The target is the bacterial L-amino acid N-acyltransferase YncA: MIRKATERDIARIVEIRNSVTENRLSDPGKITLDELRWFIANPGIFVWEQQGDVQGFCAGDPRNGNLWALFVDDAFAKRGIGTALLARACSVLEDAGHDRIWLTTDPKTRAERLYRQAGWELIGEKDDELLFELKLPGGST

The starting binder is a nanobody, numbered sequentially along its chain: QVQLVESGGGLVQAGGSLRLSCAASGFSIRGASAAWYRQAPGKEREWVAAIIASGGVTKYADSVKGRFTISRDNAKNTVYLQMNSLKPEDTAVYYCYVLDDNKYWGQGTQVTVSA

The two are predicted to dock like this:
């Protein structure tokens, strides 16, 4: 189901990122190979795999508590994959020592609905971007 | 008991500066995120700036980027908005918002920028 990505997954991760209609951008430099390799090692990119098919991925930035990426291939949307990957990314950021984590996302998207249903709170809003924060349960250690 | 109190608003000429303060009492802002919103007469409230607890990240609306700076002083339990190069379009009631376990709003402070 969920496993840690390796460099062998990079091509599929890029394919999924580029295939998502709500986040498709004309700027392919937004995700670089160096960024992907860094996140694979720090502390990991996590993929949803079923029957040898990678269908989504997530990553948290341990440096600043950002949920850096959460993408599900449109062909596999609405199957609970996003919820599962979100939980894994939150766990990664909690393990890195963050008790409050944040993300930005496009308004009026399935991703926005996912975050609101998962208890994320809006703390900023502009034309093209929403800023959400989540307090992680039991974040002290 | 629990309150956020904004201060530092007033009348200023275009190009001037103001510093807004938002003092919290009854709870600690340490580890919380904060934001400033504003509402001009007859308009919807709009987000201005946020300071996120994790990593000290700050974010700004495009209309104020480069002119406004959000900051915090945990020892004084206070959030600030430094407003420079003020324009008549910045005229509004400014509200402090603090997100902790609960959502806290201040009552607002008026900023008026004259031409």
């Amino acid at each position: 189901m969920i496993r840690k990505a390796t460099e062998r997954d990079i091509a599929r991760i890029v394919e999924i990122r580029n295939s998502v209609t709500e986040n498709r951008l004309s700027d392919p430099g937004k995700i670089t190979l160096d960024e992907l390799r860094w996140f694979i090692a720090n502390p990991g990119i996590f993929v949803w795999e079923q029957q040898g098919d990678v269908q989504g991925f997530c990553a948290g930035d341990p440096r600043n508590g950002n949920l850096w990426a959460l993408f599900v291939d449109d062909a596999f949307a609405k199957r609970g994959i996003g919820t599962a990957l979100l939980a894994r990314a939150c766990s990664v950021l909690e393990d890195a020592g963050h008790d409050r984590i944040w993300l930005t996302t496009d308004p009026k998207t399935r991703a926005e609905r996912l975050y609101r249903q998962a208890g994320w709170e809006l703390i900023g809003e502009k034309d093209d971007e929403l800023l959400f924060e989540l307090k992680l349960p039991g974040g002290s250690t | 008991q629990v309150q956020l109190v904004e201060s530092g608003g007033g009348l200023v000429q275009a190009g001037g500066s103001l510093r807004l303060s938002c003092a919290a009492s009854g709870f600690s802002i340490r580890g919380a995120s904060a934001a400033w919103y504003r509402q001009a007469p007859g308009k919807e409230r709009e987000w201005v700036a946020a300071i996120i607890a994790s990593g000290g990240v700050t974010k700004y609306a495009d209309s104020v980027k480069g002119r406004f700076t959000i900051s915090r002083d945990n020892a004084k339990n206070t959030v600030y908005l430094q407003m420079n190069s003020l324009k008549p379009e910045d005229t509004a009631v400014y509200y402090c918002y603090v997100l902790d376990d609960n959502k806290y709003w201040g009552q607002g402070t008026q900023v008026t920028v004259s031409a």

All structures and outcomes described here come from computation, and no affinity has been measured.

Modeling suggests that G55N+D101F greatly loosens binding relative to the starting design, the initial baseline. In CDR2, the binder's Gly55 has no stable target contact, while Asp101 in CDR3 forms a salt bridge with target Lys135. Phenylalanine cannot keep that charge pair, and the variant has no reliable pose, although either mutation could be responsible.

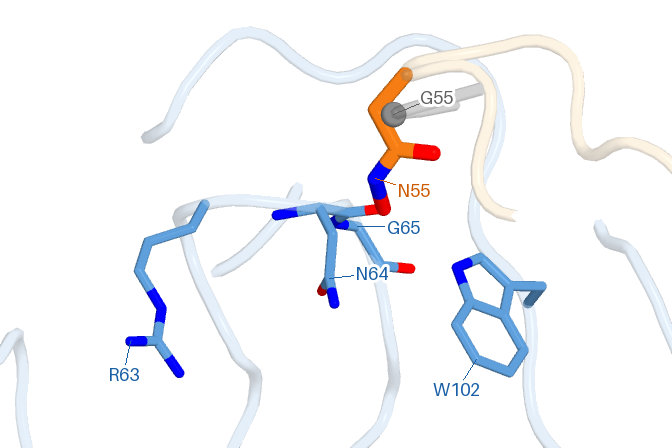
G55N near target Asn64 and Trp102, with the old side chain gray, the new one orange and target residues blue. Only one of the repeated predictions is pictured each time, with dashes for its possible hydrogen bonds; the text follows the consensus of the predictions, so the two can differ.

For predicted binding, L99F is strongly detrimental. The binder's Leu99, in CDR3, lies against target Glu121 and Ile123. Phenylalanine is also hydrophobic, yet the complex becomes uncertain, which suggests that a broad, rigid ring fits this site poorly.

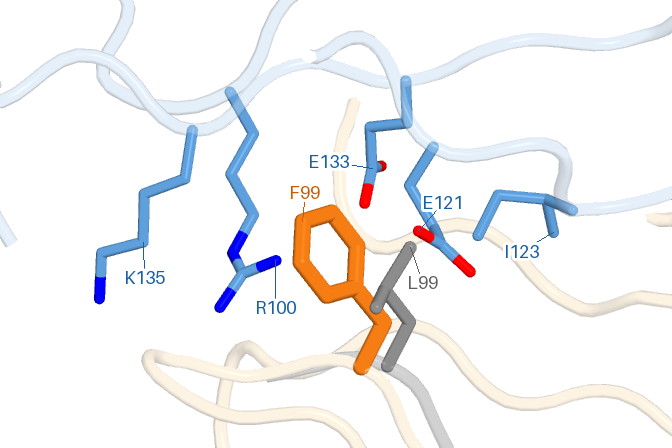
L99F with target Glu121, Ile123 and Glu133.

With A35L+I52M, the binder's hold is expected to loosen sharply. Its Ala35 (CDR1) only grazes target Ile123, and its Ile52 (CDR2) rests on target Trp102 and Leu131. No dependable pose emerges. Leucine may crowd the first site, or flexible methionine may fill the second less well.

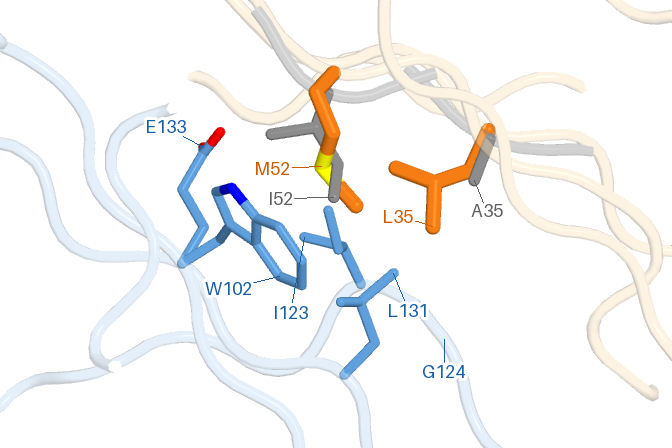
A35L+I52M laid onto the baseline pose, with target Trp102, Ile123 and Leu131.

Introducing S54Y lowers the predicted affinity. The binder's Ser54, in CDR2, hydrogen-bonds to target His98 and to the backbone of target Asn64 and Arg100. A bulky tyrosine ring may be hard to accommodate here, but the variant's placement is too uncertain to show this.

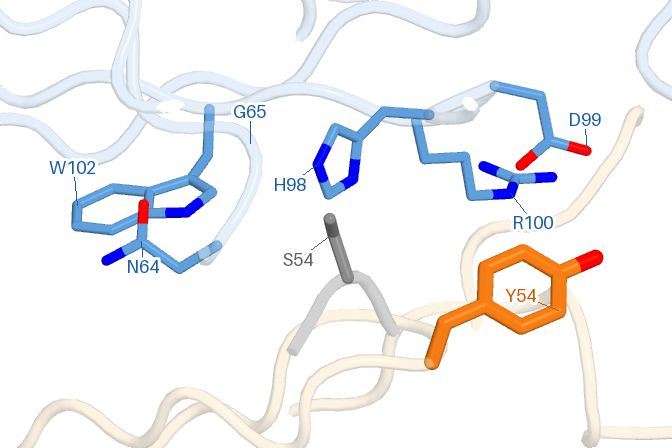
S54Y with target Asn64, His98 and Arg100.

The K59H+L99G variant is far inferior to the baseline in computed binding and lacks a credible pose. The binder's Lys59 (CDR2) lies across target Trp102 and Leu131, a contact that the shorter histidine may not reproduce. Glycine also removes the side chain that meets target Glu121 and Ile123, so the two effects cannot be separated.

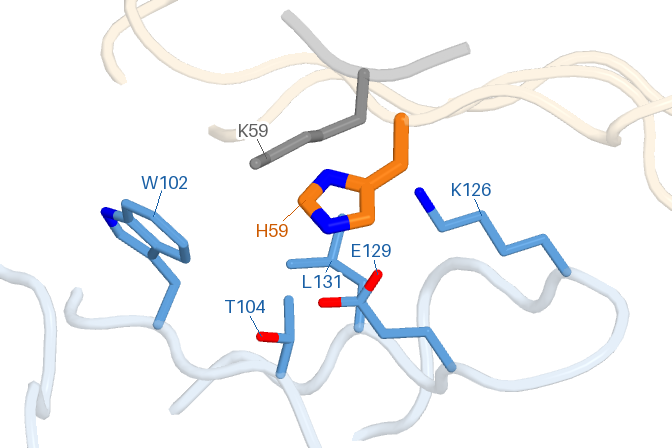
K59H with target Trp102 and Leu131.

The model indicates that A35Y loosens binding markedly. The binder's Ala35 makes only a glancing contact with target Ile123, but the variant cannot be placed reliably, so that light contact probably does not signal room for an aromatic ring.

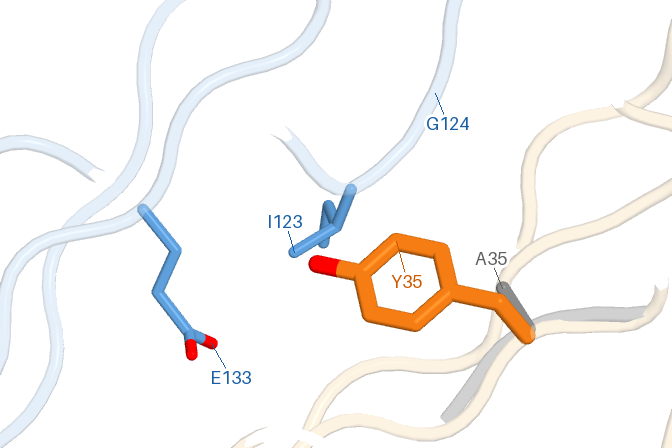
A35Y laid onto the baseline pose, with target Ile123, Gly124 and Glu133.

K103N is predicted to be detrimental to binding. The binder's Lys103, in CDR3, forms a salt bridge with target Glu121. Asparagine is shorter and uncharged, and losing the ion pair plausibly explains why the pose becomes doubtful.

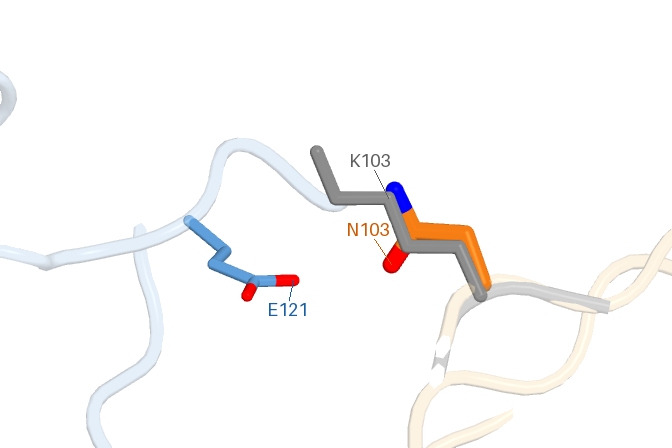
K103N with target Glu121.

When S33T+K103H is present, the modeled hold weakens greatly and no clear pose remains. The binder's Ser33 (CDR1) touches target Ile123 and hydrogen-bonds to target Glu133. Threonine keeps the hydroxyl but adds a methyl group, while mostly neutral histidine is a poor substitute for lysine opposite target Glu121. Either could contribute.

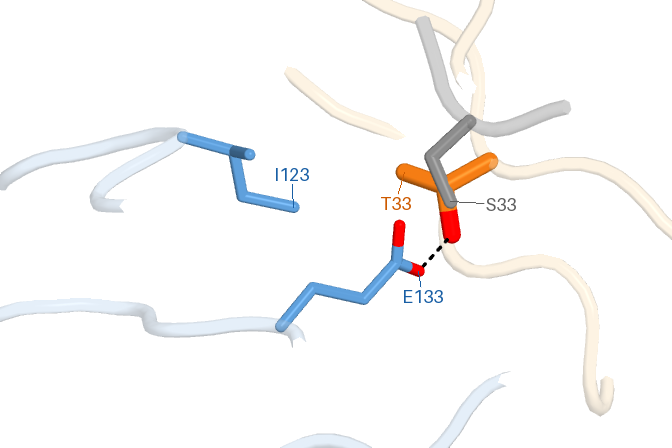
S33T with target Ile123 and Glu133.

Introducing S54E raises the predicted affinity, and this variant becomes the baseline. The serine's hydrogen bonds to target Asn64, His98 and Arg100 disappear, and the glutamate finds no persistent partner. The binder's Ile52 also loses touch with target Leu131. These contacts do not explain the gain, but they suggest that the serine's bonds are dispensable.

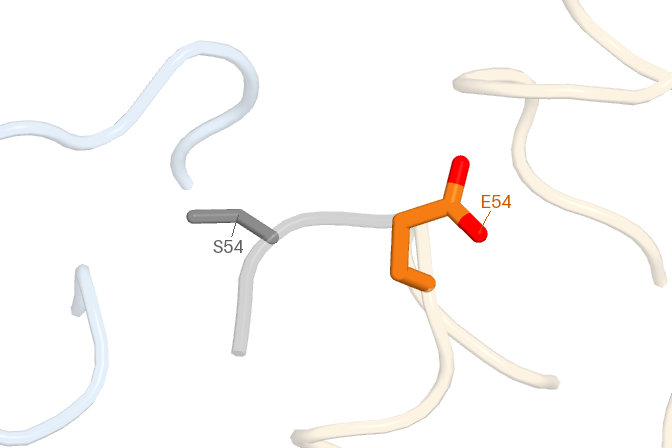
S54E with the old binder laid onto the new pose and no target residue close enough to be drawn.

Set against the baseline, G31S+L99I is superior in computed binding, and both mutations are carried forward. In CDR1, the binder's Ser31 keeps the backbone hydrogen bond that glycine made to target Arg100. Its Ile99 retains the leucine's contacts with target Ile123 and Glu133 but gives up Glu121. Elsewhere, binder Ser33 and Ala35 settle against target Ile123, and binder Ile52 regains target Leu131. The binder may sit more snugly on the target's strands, though neither mutation can be credited alone.

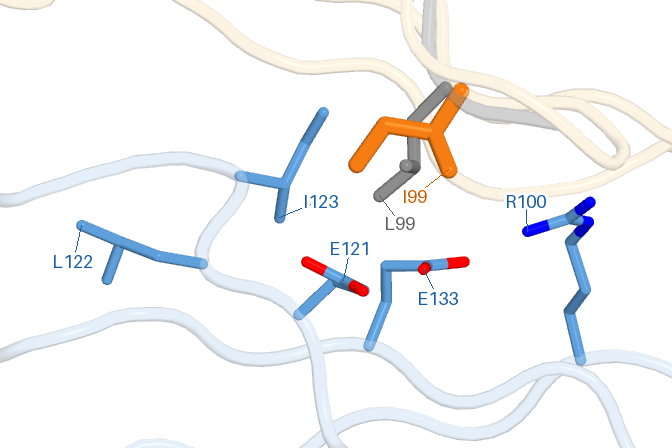
L99I with target Glu121, Ile123 and Glu133.

The calculations suggest that D100Y loosens binding drastically. In the baseline, the binder's Asp100 (CDR3) makes a backbone hydrogen bond to target Arg100, and in the starting design the two form a salt bridge. The variant has no trustworthy pose, perhaps because tyrosine removes a favorable charge near the arginine or distorts the loop.

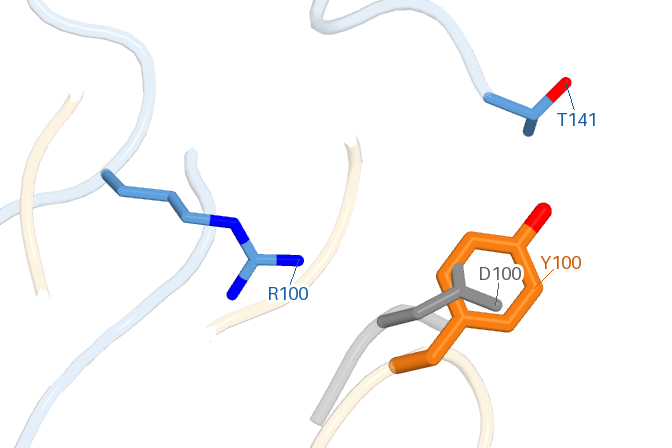
D100Y with target Arg100 and Thr141.

For modeled binding, I99S is highly detrimental, and the pose becomes unreliable. The binder's Ile99 nestles against target Ile123 and Glu133, and a small polar serine would leave much of that surface uncovered. Together with L99F, this points to a need for a medium-sized aliphatic side chain.

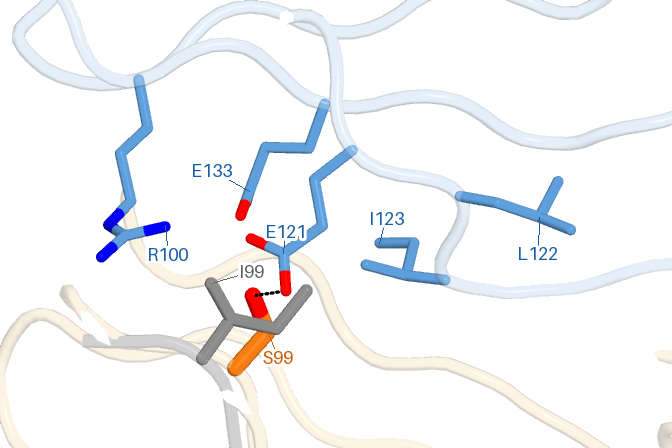
I99S with target Glu121, Ile123 and Glu133.

With S33L in place, the binder's grip is expected to slacken greatly. Its Ser33 fits against target Ile123 and Glu133 and hydrogen-bonds to the latter. Leucine cannot make that side-chain bond and puts nonpolar bulk beside a carboxylate, which may be why no convincing complex is found.

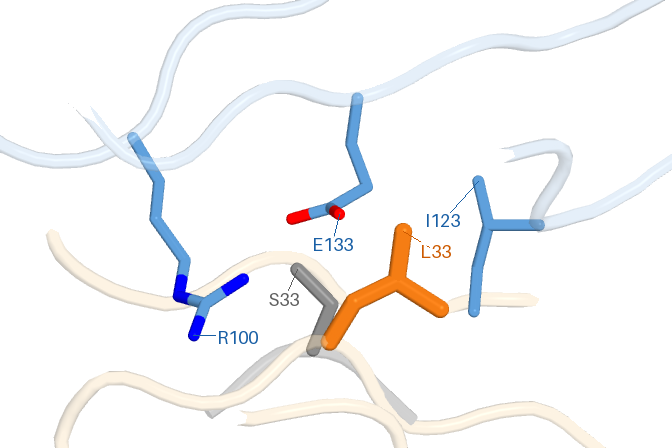
S33L laid onto the baseline pose, with target Arg100, Ile123 and Glu133.

Introducing A35Y+A53R sharply lowers the predicted affinity and leaves the pose unresolved. The binder's Ala35 now contacts target Ile123, and its Ala53 (CDR2) contacts target Arg100. Arginine would bring bulk and a like charge toward that residue. However, A35Y alone is strongly unfavorable in the starting design, so the role of A53R is unclear.

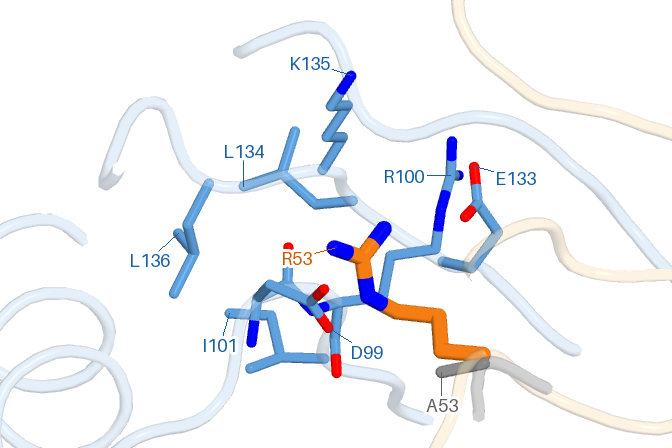
A53R laid onto the baseline pose, with target Asp99, Arg100 and Glu133.

The A35F variant is much inferior to the baseline in computed binding. The methyl group of the binder's Ala35 sits against target Ile123, and replacing it with a phenyl-bearing side chain leaves no well-defined pose. Because phenylalanine fares like tyrosine, size is a likelier problem than the hydroxyl.

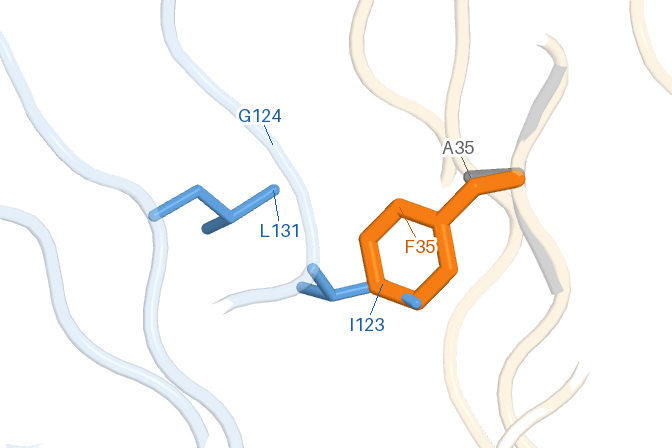
A35F laid onto the baseline pose, with target Ile123, Gly124 and Leu131.

Modeling indicates that V57L loosens binding severely. The binder's Val57, in CDR2, leans on target Trp102. Leucine is longer and branches farther from the backbone, and the loss of a reliable pose suggests that this shape suits the space beside the indole ring poorly.

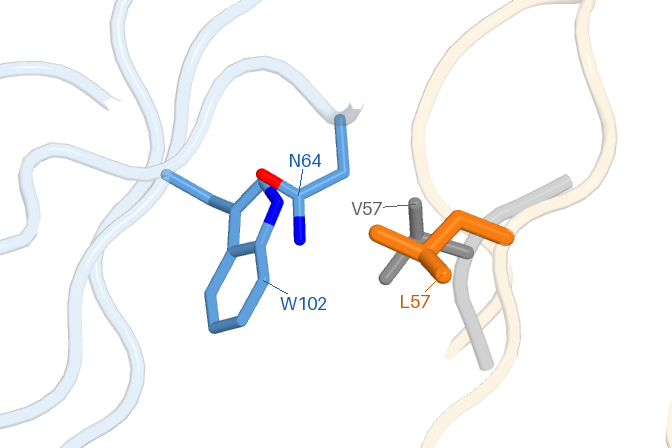
V57L with target Asn64 and Trp102.

V57I is detrimental to predicted binding, though less so than V57L. The binder's Ile57 keeps the contact with target Trp102, so no lost interaction accounts for the decline. Isoleucine shares valine's β-branch, which may preserve the pose even if its extra carbon fits imperfectly.

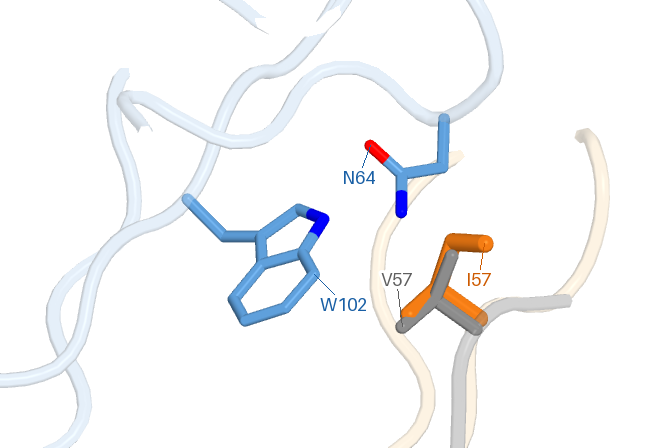
V57I with target Asn64 and Trp102.

With A53G, the binder's hold is predicted to tighten, and the mutation is retained. The binder's Ala53 presses on target Arg100, whereas glycine only brushes it. Removing the methyl group may relieve crowding or let CDR2 relax, but the reduced contact does not itself explain the gain.

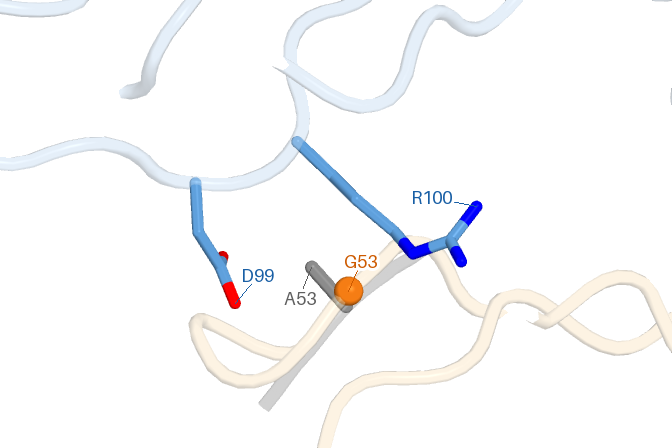
A53G with target Asp99 and Arg100.

The best design overall carries G31S+A53G+S54E+L99I. Its predicted binding is far better than that of the starting design, although its modeled interface is only moderately confident.

Its sequence is: QVQLVESGGGLVQAGGSLRLSCAASGFSIRSASAAWYRQAPGKEREWVAAIIGEGGVTKYADSVKGRFTISRDNAKNTVYLQMNSLKPEDTAVYYCYVIDDNKYWGQGTQVTVSA

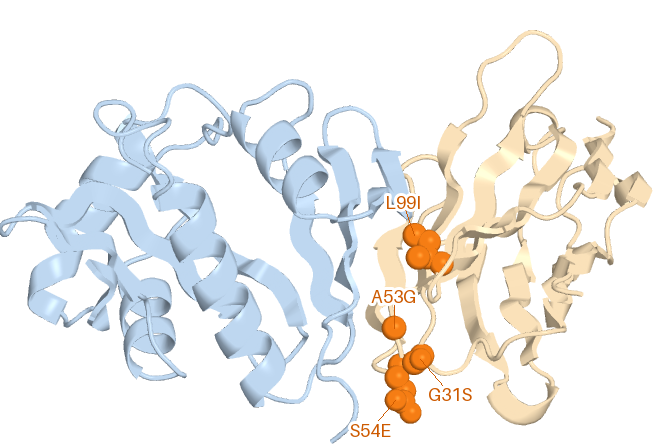
The final complex, with the target pale blue, the binder pale orange and side chains that differ from the start shown as orange spheres.

The predictions favor a binder that fits closely against the target's strands with modestly sized side chains. Target Ile123 is central, gathering binder Ser33, Ala35, Tyr97 and Ile99, while framework Trp47 hydrogen-bonds to its backbone and covers target Gly124 to Lys126. Here the preferred residues are a small hydrogen-bonding one at binder position 33, facing target Glu133, alanine at 35 and a medium aliphatic one at 99. A second patch, target Trp102 and Leu131, takes binder Ile52 and Lys59, with valine preferred at 57 against the tryptophan.

Among the polar contacts, the models favor keeping binder Lys103 opposite target Glu121 and binder Asp100 beside target Arg100, which also bonds to the backbone of binder Ser31. Binder Asp101 pairs with target Lys135, though its contribution is not isolated. Glycine is favored at binder position 53 and glutamate at 54, the latter despite lying near target Asp99 in the final model. The changes to avoid are aromatic rings at binder positions 35, 54, 99 and 100, leucine at 33, larger aliphatic side chains at 57, a small polar residue at 99 and loss of the lysine at 103.